# Fitting a nanobody to a bacterial RNA-binding protein

How does a binder grip a surface that is partly oily, partly polar and partly charged? Our target, a bacterial RNA-binding protein or one domain of it, poses that problem where helix meets strand. The effects on binding described here may be plausible, but structures and outcomes alike are computed, not measured.

Target sequence: MDKIKDIVNDVMGDWAVKREGAGPEAPSAWLKKVLTKKELAHIRFNYFKKGVLGVWVDSSSWLYAFNLKKPDLLEKLRKVAGGIQDIRFRIGVTK

Starting nanobody: QVQLVESGGGLVQAGGSLRLSCAASGSIPNILGMGWYRQAPGKQRELVAAIMSSGGTIYADSVKGRFTISRDNAKNTVYLQMNSLKPGDTAVYYCNLQSLRYNDLVAYWGQGTQVTVSS

Co-folded model of the target and the binder:
């Protein structure tokens, strides 16, 4: 009866303690490490599958700008996370 | 058929100036921007400058303050004014155009024009 509550408490306790020895990061955190605050305001993480990082972009101007710098972005991203083969930008809602 | 035709390259002494032109012909829907890349022997092709259809510009750090990109909207022509040229600017310069098709970018490239800066 209480096993689910015990698991939830363990997860919450572990989460609160783990910040010094950080485990694997979510793909959205990789973008935060390599993009400026201004750039981050115009994108949203979509997916990461088979080495391809999918990203929503909120305008055609930002789509163009990000694709111009894609080789540099890929180089920076590979330094923070292995296994990235490509980034695919698409126009969509980023809120 | 889309064609990009570059002109204006050549030999110039260090400190000199050149103006490159690139004219786009053919029917190209949804042009997002045009720009210039360059490639020196043994090096990777690098972005030099780009101008968005919205008018915004992007420059490589190595050319900021020396190069200016501009566009003639009526002619689908982009220009690169290159001032204070240095031997390190020697490269083949390629015109690039990107358009949007079905939410994907399609890139078009010119044949390239040689710029040589002698000391």
């Amino acid at each position: 009866m209480d096993k689910i509550k015990d698991i939830v408490n363990d997860v919450m306790g572990d989460w609160a303690v783990k910040r010094e020895g950080a485990g694997p990061e979510a793909p959205s955190a990789w973008l935060k490490k390599v993009l400026t605050k201004k750039e981050l305001a115009h994108i949203r993480f979509n997916y990461f599958k088979k080495g391809v990082l999918g990203v929503w972009v909120d305008s055609s101007s930002w789509l163009y700008a990000f694709n111009l710098k894609k080789p540099d972005l890929l180089e920076k991203l590979r330094k923070v996370a292995g296994g990235i083969q490509d980034i695919r930008f698409r126009i969509g809602v980023t809120k | 058929q889309v064609q990009l035709v570059e002109s204006g390259g050549g030999l110039v002494q260090a400190g000199g100036s050149l103006r490159l032109s690139c004219a786009a012909s053919g029917s190209i829907p949804n042009i997002l921007g045009m720009g210039w890349y360059r490639q020196a022997p043994g090096k990777q092709r690098e972005l030099v400058a780009a101008i968005m259809s919205s008018g915004g510009t992007i420059y490589a750090d190595s050319v900021k303050g020396r190069f200016t990109i501009s566009r003639d909207n009526a002619k689908n022509t982009v220009y690169l004014q290159m001032n204070s040229l240095k031997p390190g600017d020697t490269a083949v310069y390629y015109c690039n155009l990107q358009s949007l098709r079905y939410n994907d970018l399609v890139a078009y490239w010119g044949q390239g024009t040689q710029v040589t800066v002698s000391s």

Numbering is sequential along each chain, rather than by an antibody scheme. Initially, the binder's CDR1, CDR2 and framework gather around the target's helical Tyr64 and Leu68, while CDR3 reaches across to the target's strand at Arg90 and Ile91. Each trial edits the binder and is compared with the reference, the best design so far.

## Trial 1

Problem: If glycine 33 to leucine were the only difference from the reference, would predicted binding remain the same?

Solution: No, it would fall sharply. Gly33 in CDR1 just grazes target Tyr64, and with leucine no reliable pose emerges. Perhaps there is no room for a side chain.

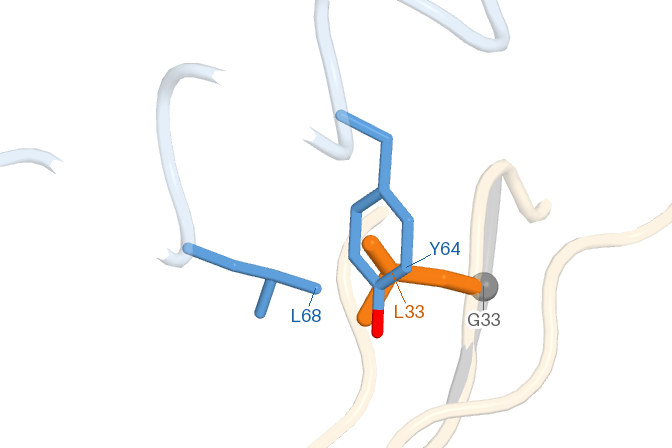
Glycine 33 to leucine, overlaid on the earlier pose near target Tyr64 and Leu68, with old side chains gray, new ones orange and target residues blue. In every panel, a dashed line is a polar contact in that particular model; only those that persist from model to model count as bonds in the text.

## Trial 2

Problem: Are glycine 33 to arginine, methionine 34 to glutamate and isoleucine 51 to glutamate together deleterious to predicted binding?

Solution: Yes, severely. All three positions border target Tyr64, which forms a backbone hydrogen bond with binder Met34. No convincing pose remains. Crowding or buried charge could be responsible, but the edits cannot be separated.

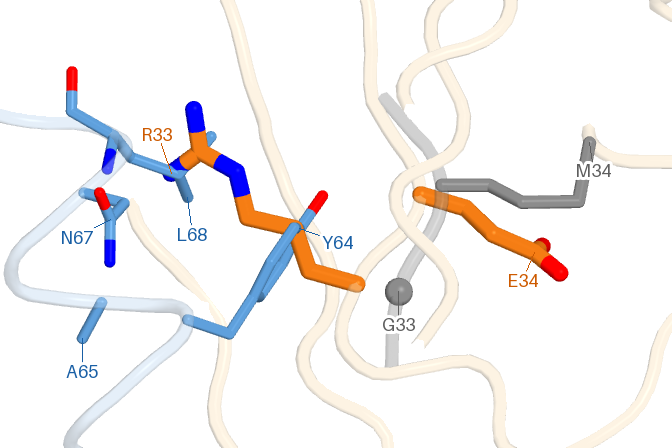
Glycine 33 to arginine and methionine 34 to glutamate, overlaid on the earlier pose near target Tyr64 and Leu68.

## Trial 3

Problem: Is leucine 32 to threonine harmful or helpful to the modelled complex?

Solution: Very harmful. Leu32 in CDR1 rests against target Tyr64, whereas the threonine variant finds no dependable pose. The ring probably needs a longer, oilier neighbour.

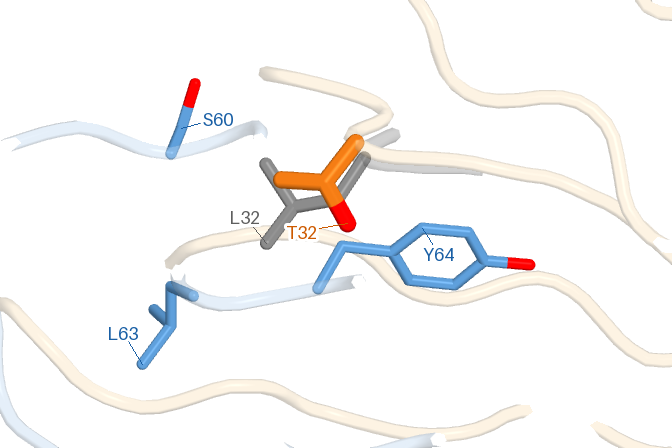
Leucine 32 to threonine, with target Ser60, Leu63 and Tyr64.

## Trial 4

Problem: With glutamine 98 to phenylalanine alone, would predicted binding stay the same?

Solution: No, it would increase. In CDR3, glutamine meets only target Tyr64, while phenylalanine also covers Asn67 and Leu68. The pose shifts: binder Tyr37 hydrogen-bonds to the backbone of target Leu68, binder Asn103 pairs backbones with target Ile91, and binder Asp104 settles against target Arg90. Binder Met34 loses its hydrogen bond, and CDR2 some packing. The broad ring plausibly seats the helix better, and this becomes the reference.

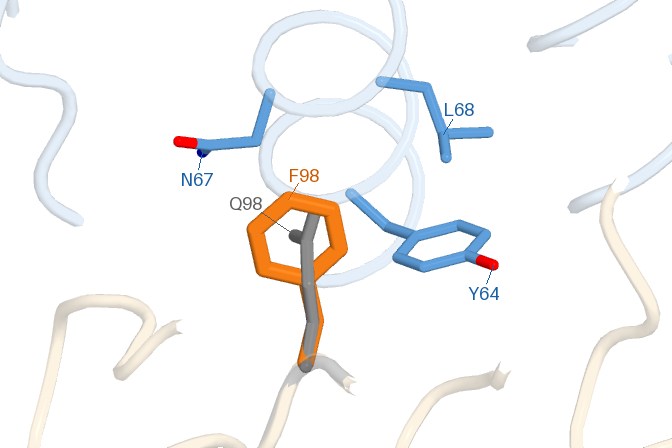
Glutamine 98 to phenylalanine near target Tyr64, Asn67 and Leu68, with the old binder overlaid on the new pose.

## Trial 5

Problem: Is phenylalanine 98 to aspartate deleterious to predicted binding?

Solution: No, it is about neutral. Aspartate keeps only target Tyr64, and the hydrogen bond from binder Tyr37 disappears. However, binder Leu32 gains target Ser60 and binder Ala50 regains Tyr64, which may compensate. Phe98 stays, though a ring seems not to be essential.

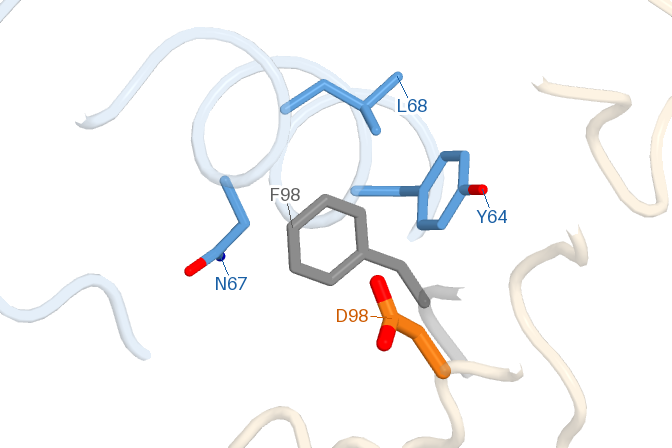
Phenylalanine 98 to aspartate, with target Tyr64, Asn67 and Leu68.

## Trial 6

Problem: Is asparagine 103 to aspartate harmful or helpful to the modelled complex?

Solution: Harmful. This CDR3 residue gains a salt bridge to target Arg90, but loses its side-chain hydrogen bond to the backbone of target Ile91, and binder Asp104 stops packing against Arg90. Stripping water from a carboxylate here may cost more than the bridge repays.

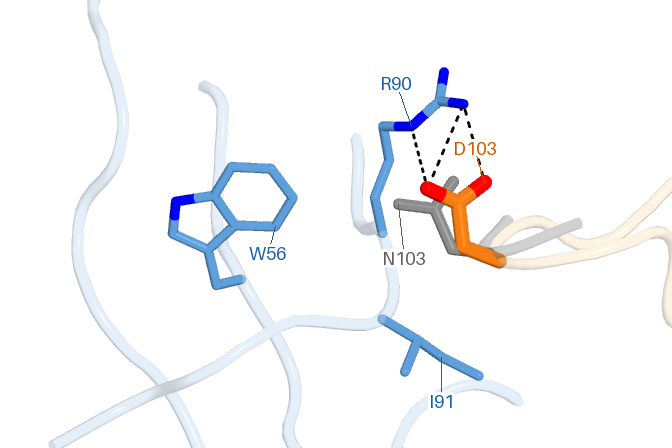
Asparagine 103 to aspartate, with target Trp56, Arg90 and Ile91.

## Trial 7

Problem: If serine 54 to glycine were the only change, would predicted binding remain the same?

Solution: Yes, roughly. Ser54 in CDR2 hydrogen-bonds to target Ser61 in the starting design, but has no lasting contact in the reference. Neither does glycine, and the reference stands.

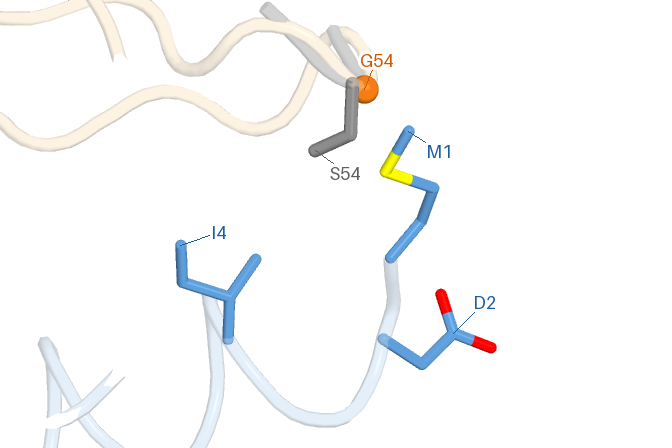
Serine 54 to glycine, with target Met1, Asp2 and Ile4.

## Trial 8

Problem: Are serine 54 to threonine, phenylalanine 98 to glutamine and aspartate 104 to leucine deleterious to predicted binding?

Solution: Yes, strongly. Thr54 only brushes target Ser61, Gln98 gives up target Asn67 and Leu68, and binder Tyr37 loses its hydrogen bond. Leu104 lies against target Arg90 but cannot form aspartate's salt bridge. Losses on both helix and strand probably add up.

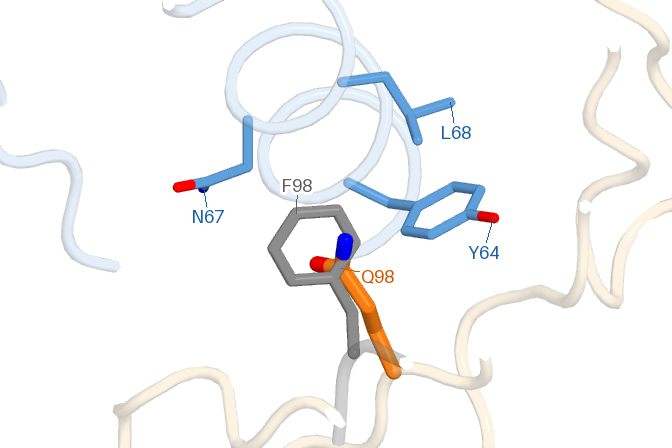
Phenylalanine 98 to glutamine, with target Tyr64, Asn67 and Leu68.

## Trial 9

Problem: Are proline 29 to serine, methionine 52 to phenylalanine and phenylalanine 98 to glutamine harmful or helpful to the modelled complex?

Solution: Neither; roughly neutral. Position 29 makes no lasting contact either way. Gln98 again retreats to target Tyr64, but Phe52 in CDR2 extends beyond Tyr64 to Ala65 and Leu68, and binder Met34 recovers its hydrogen bond. One ring may stand in for the other. The reference is unchanged.

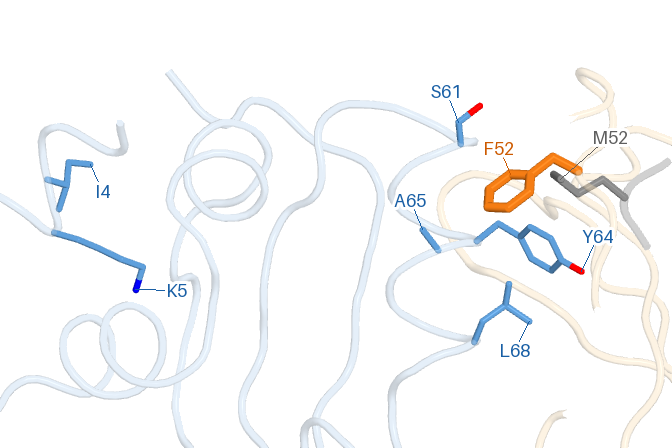
Methionine 52 to phenylalanine, with target residues including Tyr64, Ala65 and Leu68.

## Trial 10

Problem: With leucine 32 to glycine, phenylalanine 98 to tyrosine and asparagine 103 to histidine, would predicted binding stay the same?

Solution: No, it would drop steeply. These positions touch both the target's helix and its strand, and no credible pose survives. Losing Leu32 could suffice, as trial 3 suggests, so the other edits cannot be judged.

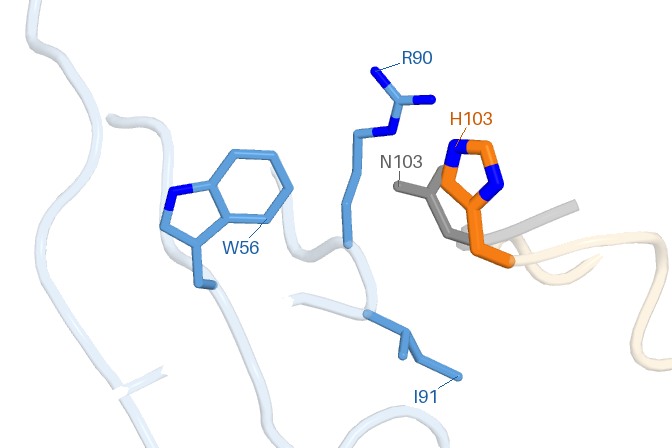
Asparagine 103 to histidine, with target Trp56, Arg90 and Ile91.

## Trial 11

Problem: Is methionine 52 to isoleucine deleterious to predicted binding?

Solution: No, it is about neutral. Both side chains lie against target Tyr64, which apparently accepts differently shaped nonpolar partners here. Met52 stays.

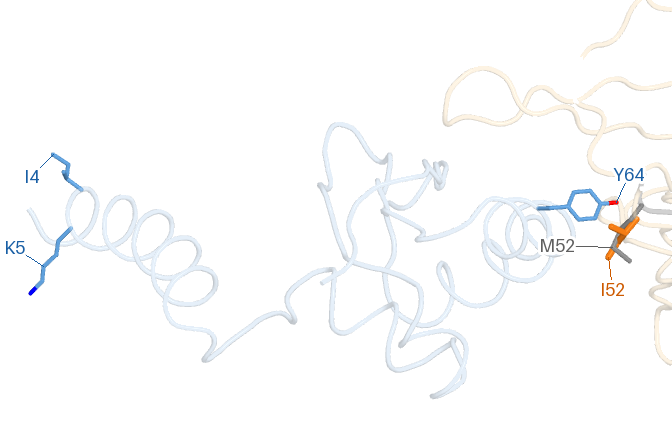
Methionine 52 to isoleucine, with target Ile4, Lys5 and Tyr64.

## Trial 12

Problem: Is leucine 100 to valine harmful or helpful to the modelled complex?

Solution: Harmful. Leu100 in CDR3 presses on target Ile91, while valine only skims Ile91 and Leu63. Binder Asn103 also loses its packing against target Arg90 and its side-chain hydrogen bond. Leucine's reach probably steadies the loop.

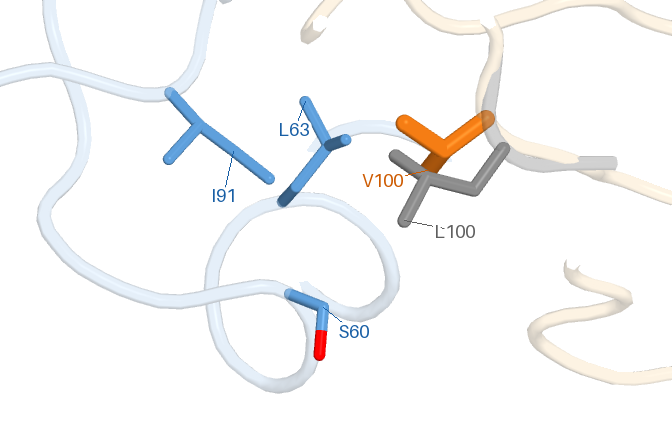
Leucine 100 to valine, with target Ser60, Leu63 and Ile91.

## Trial 13

Problem: Given serine 54 to threonine, phenylalanine 98 to glutamine and asparagine 103 to aspartate, would predicted binding remain the same?

Solution: No, it would decrease greatly. Thr54 hardly reaches target Ser61, and Gln98 covers only Tyr64. Asp103 forms a salt bridge with target Arg90 but loses Ile91 entirely. Some starting contacts with the helix return, apparently too little to compensate.

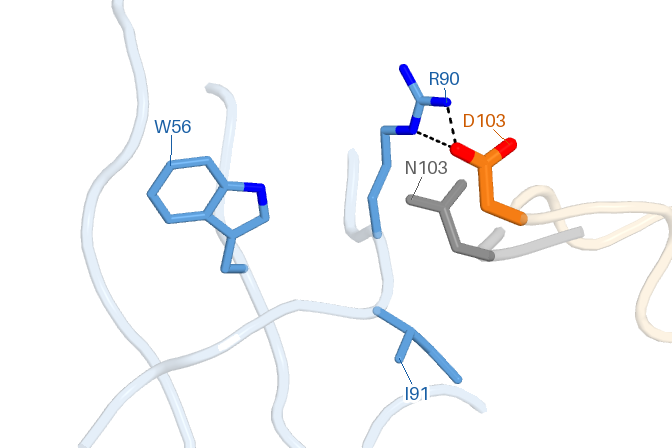
Asparagine 103 to aspartate, with target Trp56, Arg90 and Ile91.

## Trial 14

Problem: Are glycine 33 to leucine, serine 54 to leucine and leucine 105 to phenylalanine deleterious to predicted binding?

Solution: Yes, severely. Leu105 in CDR3 sits against target Leu63 and Asn67, but the variant has no trustworthy pose. Leu33 has that effect alone in trial 1, so we learn little about the other edits.

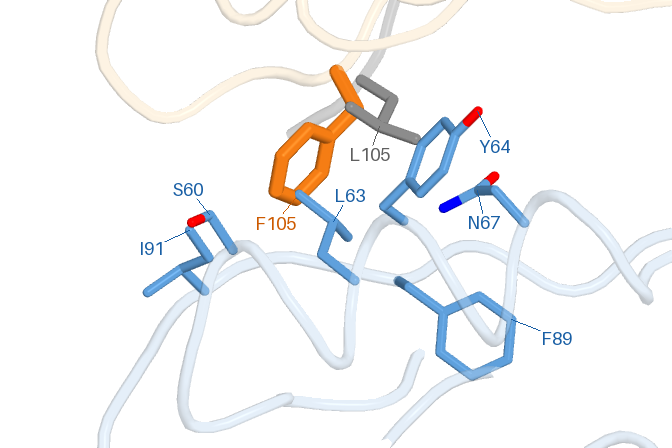
Leucine 105 to phenylalanine, overlaid on the earlier pose near target Leu63, Asn67 and Phe89.

## Trial 15

Problem: Are serine 54 to tyrosine, isoleucine 58 to leucine and aspartate 104 to alanine harmful or helpful to the modelled complex?

Solution: Harmful. Tyr54 finds no steady partner, and position 58 in CDR2 trades a glancing contact with target Leu68 for packing against Val8. Ala104 still touches target Arg90, without the salt bridge. The missing charge is a likely cause, though not isolated.

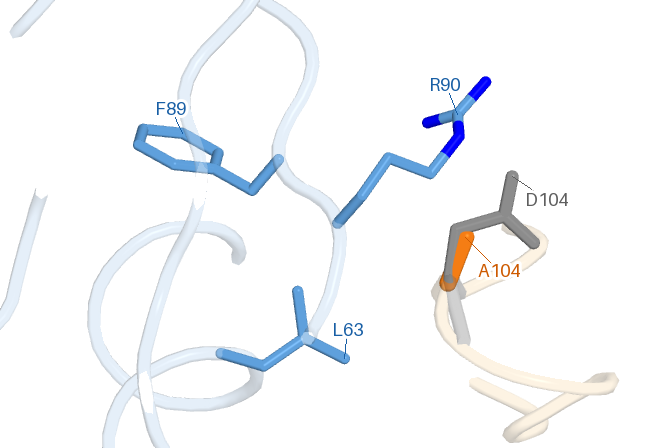
Aspartate 104 to alanine, with target Leu63, Phe89 and Arg90.

## Trial 16

Problem: If glycine 33 to tyrosine were the only difference, would predicted binding remain the same?

Solution: No, it would fall sharply. Glycine's light contact with target Tyr64 gives way to an uncertain pose. Aliphatic and aromatic replacements fare alike, suggesting a need for glycine's smallness or backbone freedom.

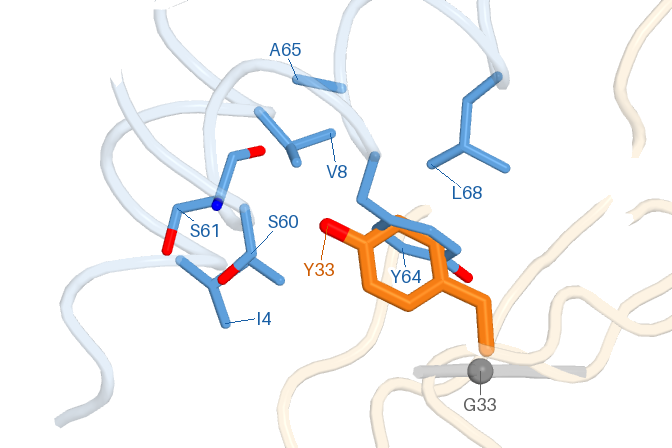
Glycine 33 to tyrosine, overlaid on the earlier pose near target Ser61, Tyr64 and Leu68.

## Trial 17

Problem: Is asparagine 103 to isoleucine deleterious to predicted binding?

Solution: No; it is advantageous, and becomes the reference. Isoleucine gives up the side-chain hydrogen bond, yet keeps the backbone pairing with target Ile91 and the packing against Arg90 and Ile91. Arginine has an oily stem, and isoleucine favors strand geometry; either could explain why isoleucine outdoes both asparagine and aspartate.

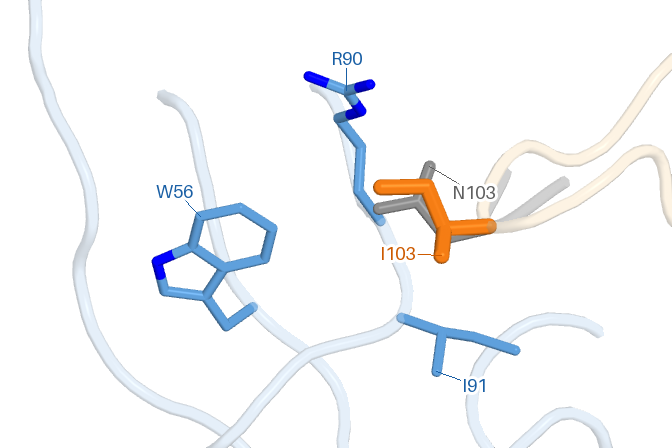
Asparagine 103 to isoleucine, with target Trp56, Arg90 and Ile91.

## Trial 18

Problem: Are methionine 52 to proline, aspartate 104 to glutamate and leucine 105 to valine harmful or helpful to the modelled complex?

Solution: Helpful, and all three are carried forward. Pro52 keeps target Tyr64 but drops Ile4, which Met52 touches in the reference. Glu104 retains the reference's salt bridges to target Arg88 and Arg90, and Val105 still meets Leu63 and Asn67. Binder Gln44 loses target Pro71. These contacts do not explain the gain, and no single edit can be credited.

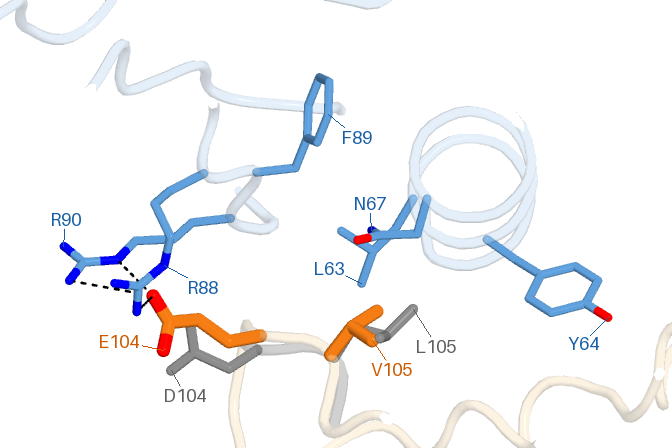
Aspartate 104 to glutamate and leucine 105 to valine, with target Leu63, Asn67, Arg88 and Arg90.

## Trial 19

Problem: With phenylalanine 98 to glutamine, isoleucine 103 to aspartate and valine 105 to leucine, would predicted binding stay the same?

Solution: No, it would decrease greatly. Gln98 releases target Asn67 and Leu68, and binder Tyr37 no longer packs against Leu68. Asp103 adds a salt bridge to target Arg90, and Leu105 adds contact with Tyr64. Earlier trials make positions 98 and 103 the likely causes.

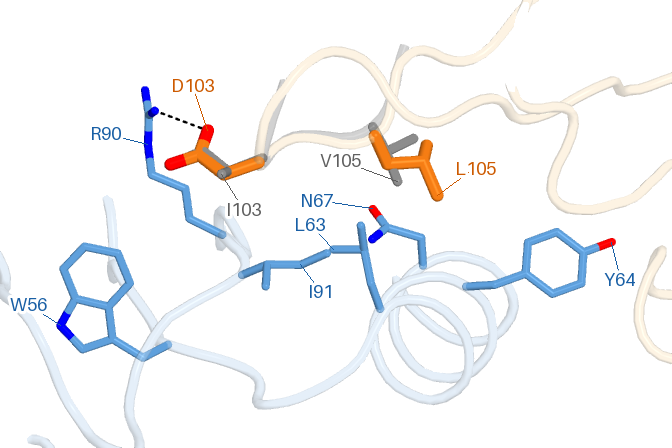
Isoleucine 103 to aspartate and valine 105 to leucine, with target Leu63, Tyr64, Arg90 and Ile91.

## What this target wants

The best design comes from trial 18 and carries Pro52, Phe98, Ile103, Glu104 and Val105. It has a confidently modelled interface and is predicted to bind far better than the start.

Final nanobody: QVQLVESGGGLVQAGGSLRLSCAASGSIPNILGMGWYRQAPGKQRELVAAIPSSGGTIYADSVKGRFTISRDNAKNTVYLQMNSLKPGDTAVYYCNLFSLRYIEVVAYWGQGTQVTVSS

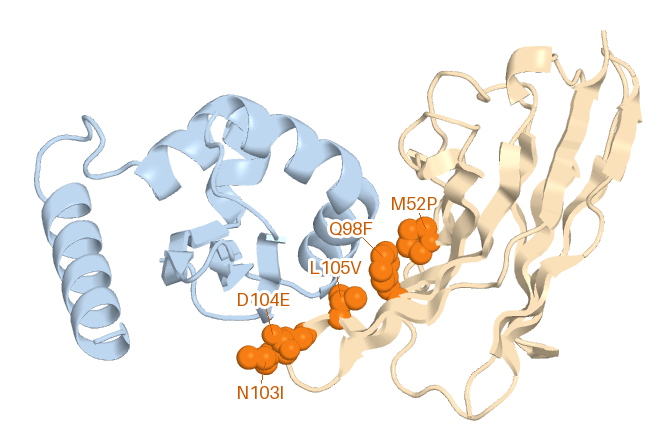
The whole final complex, with the target pale blue, the binder pale orange and side chains that differ from the start as orange spheres.

On the target's helix, the predictions favor nonpolar cover for Tyr64 and Leu68. Binder Leu32 and a tolerant position 52 meet Tyr64, while binder Tyr37, Leu47 and Ala50 surround Leu68. Binder Phe98 spans both, although aspartate does about as well in the setting tested. An aliphatic residue at binder position 105 covers target Leu63 and Asn67.

On the strand, they favor binder Leu100 against target Ile91, and binder Ile103 packing against the strand and pairing with its backbone. An acid at binder position 104 suits target Arg88 and Arg90, though it is only ever changed alongside other edits.

The predictions argue against bulk at binder position 33, shorter side chains at 32 or 100, and aspartate at 103, even though it forms a salt bridge.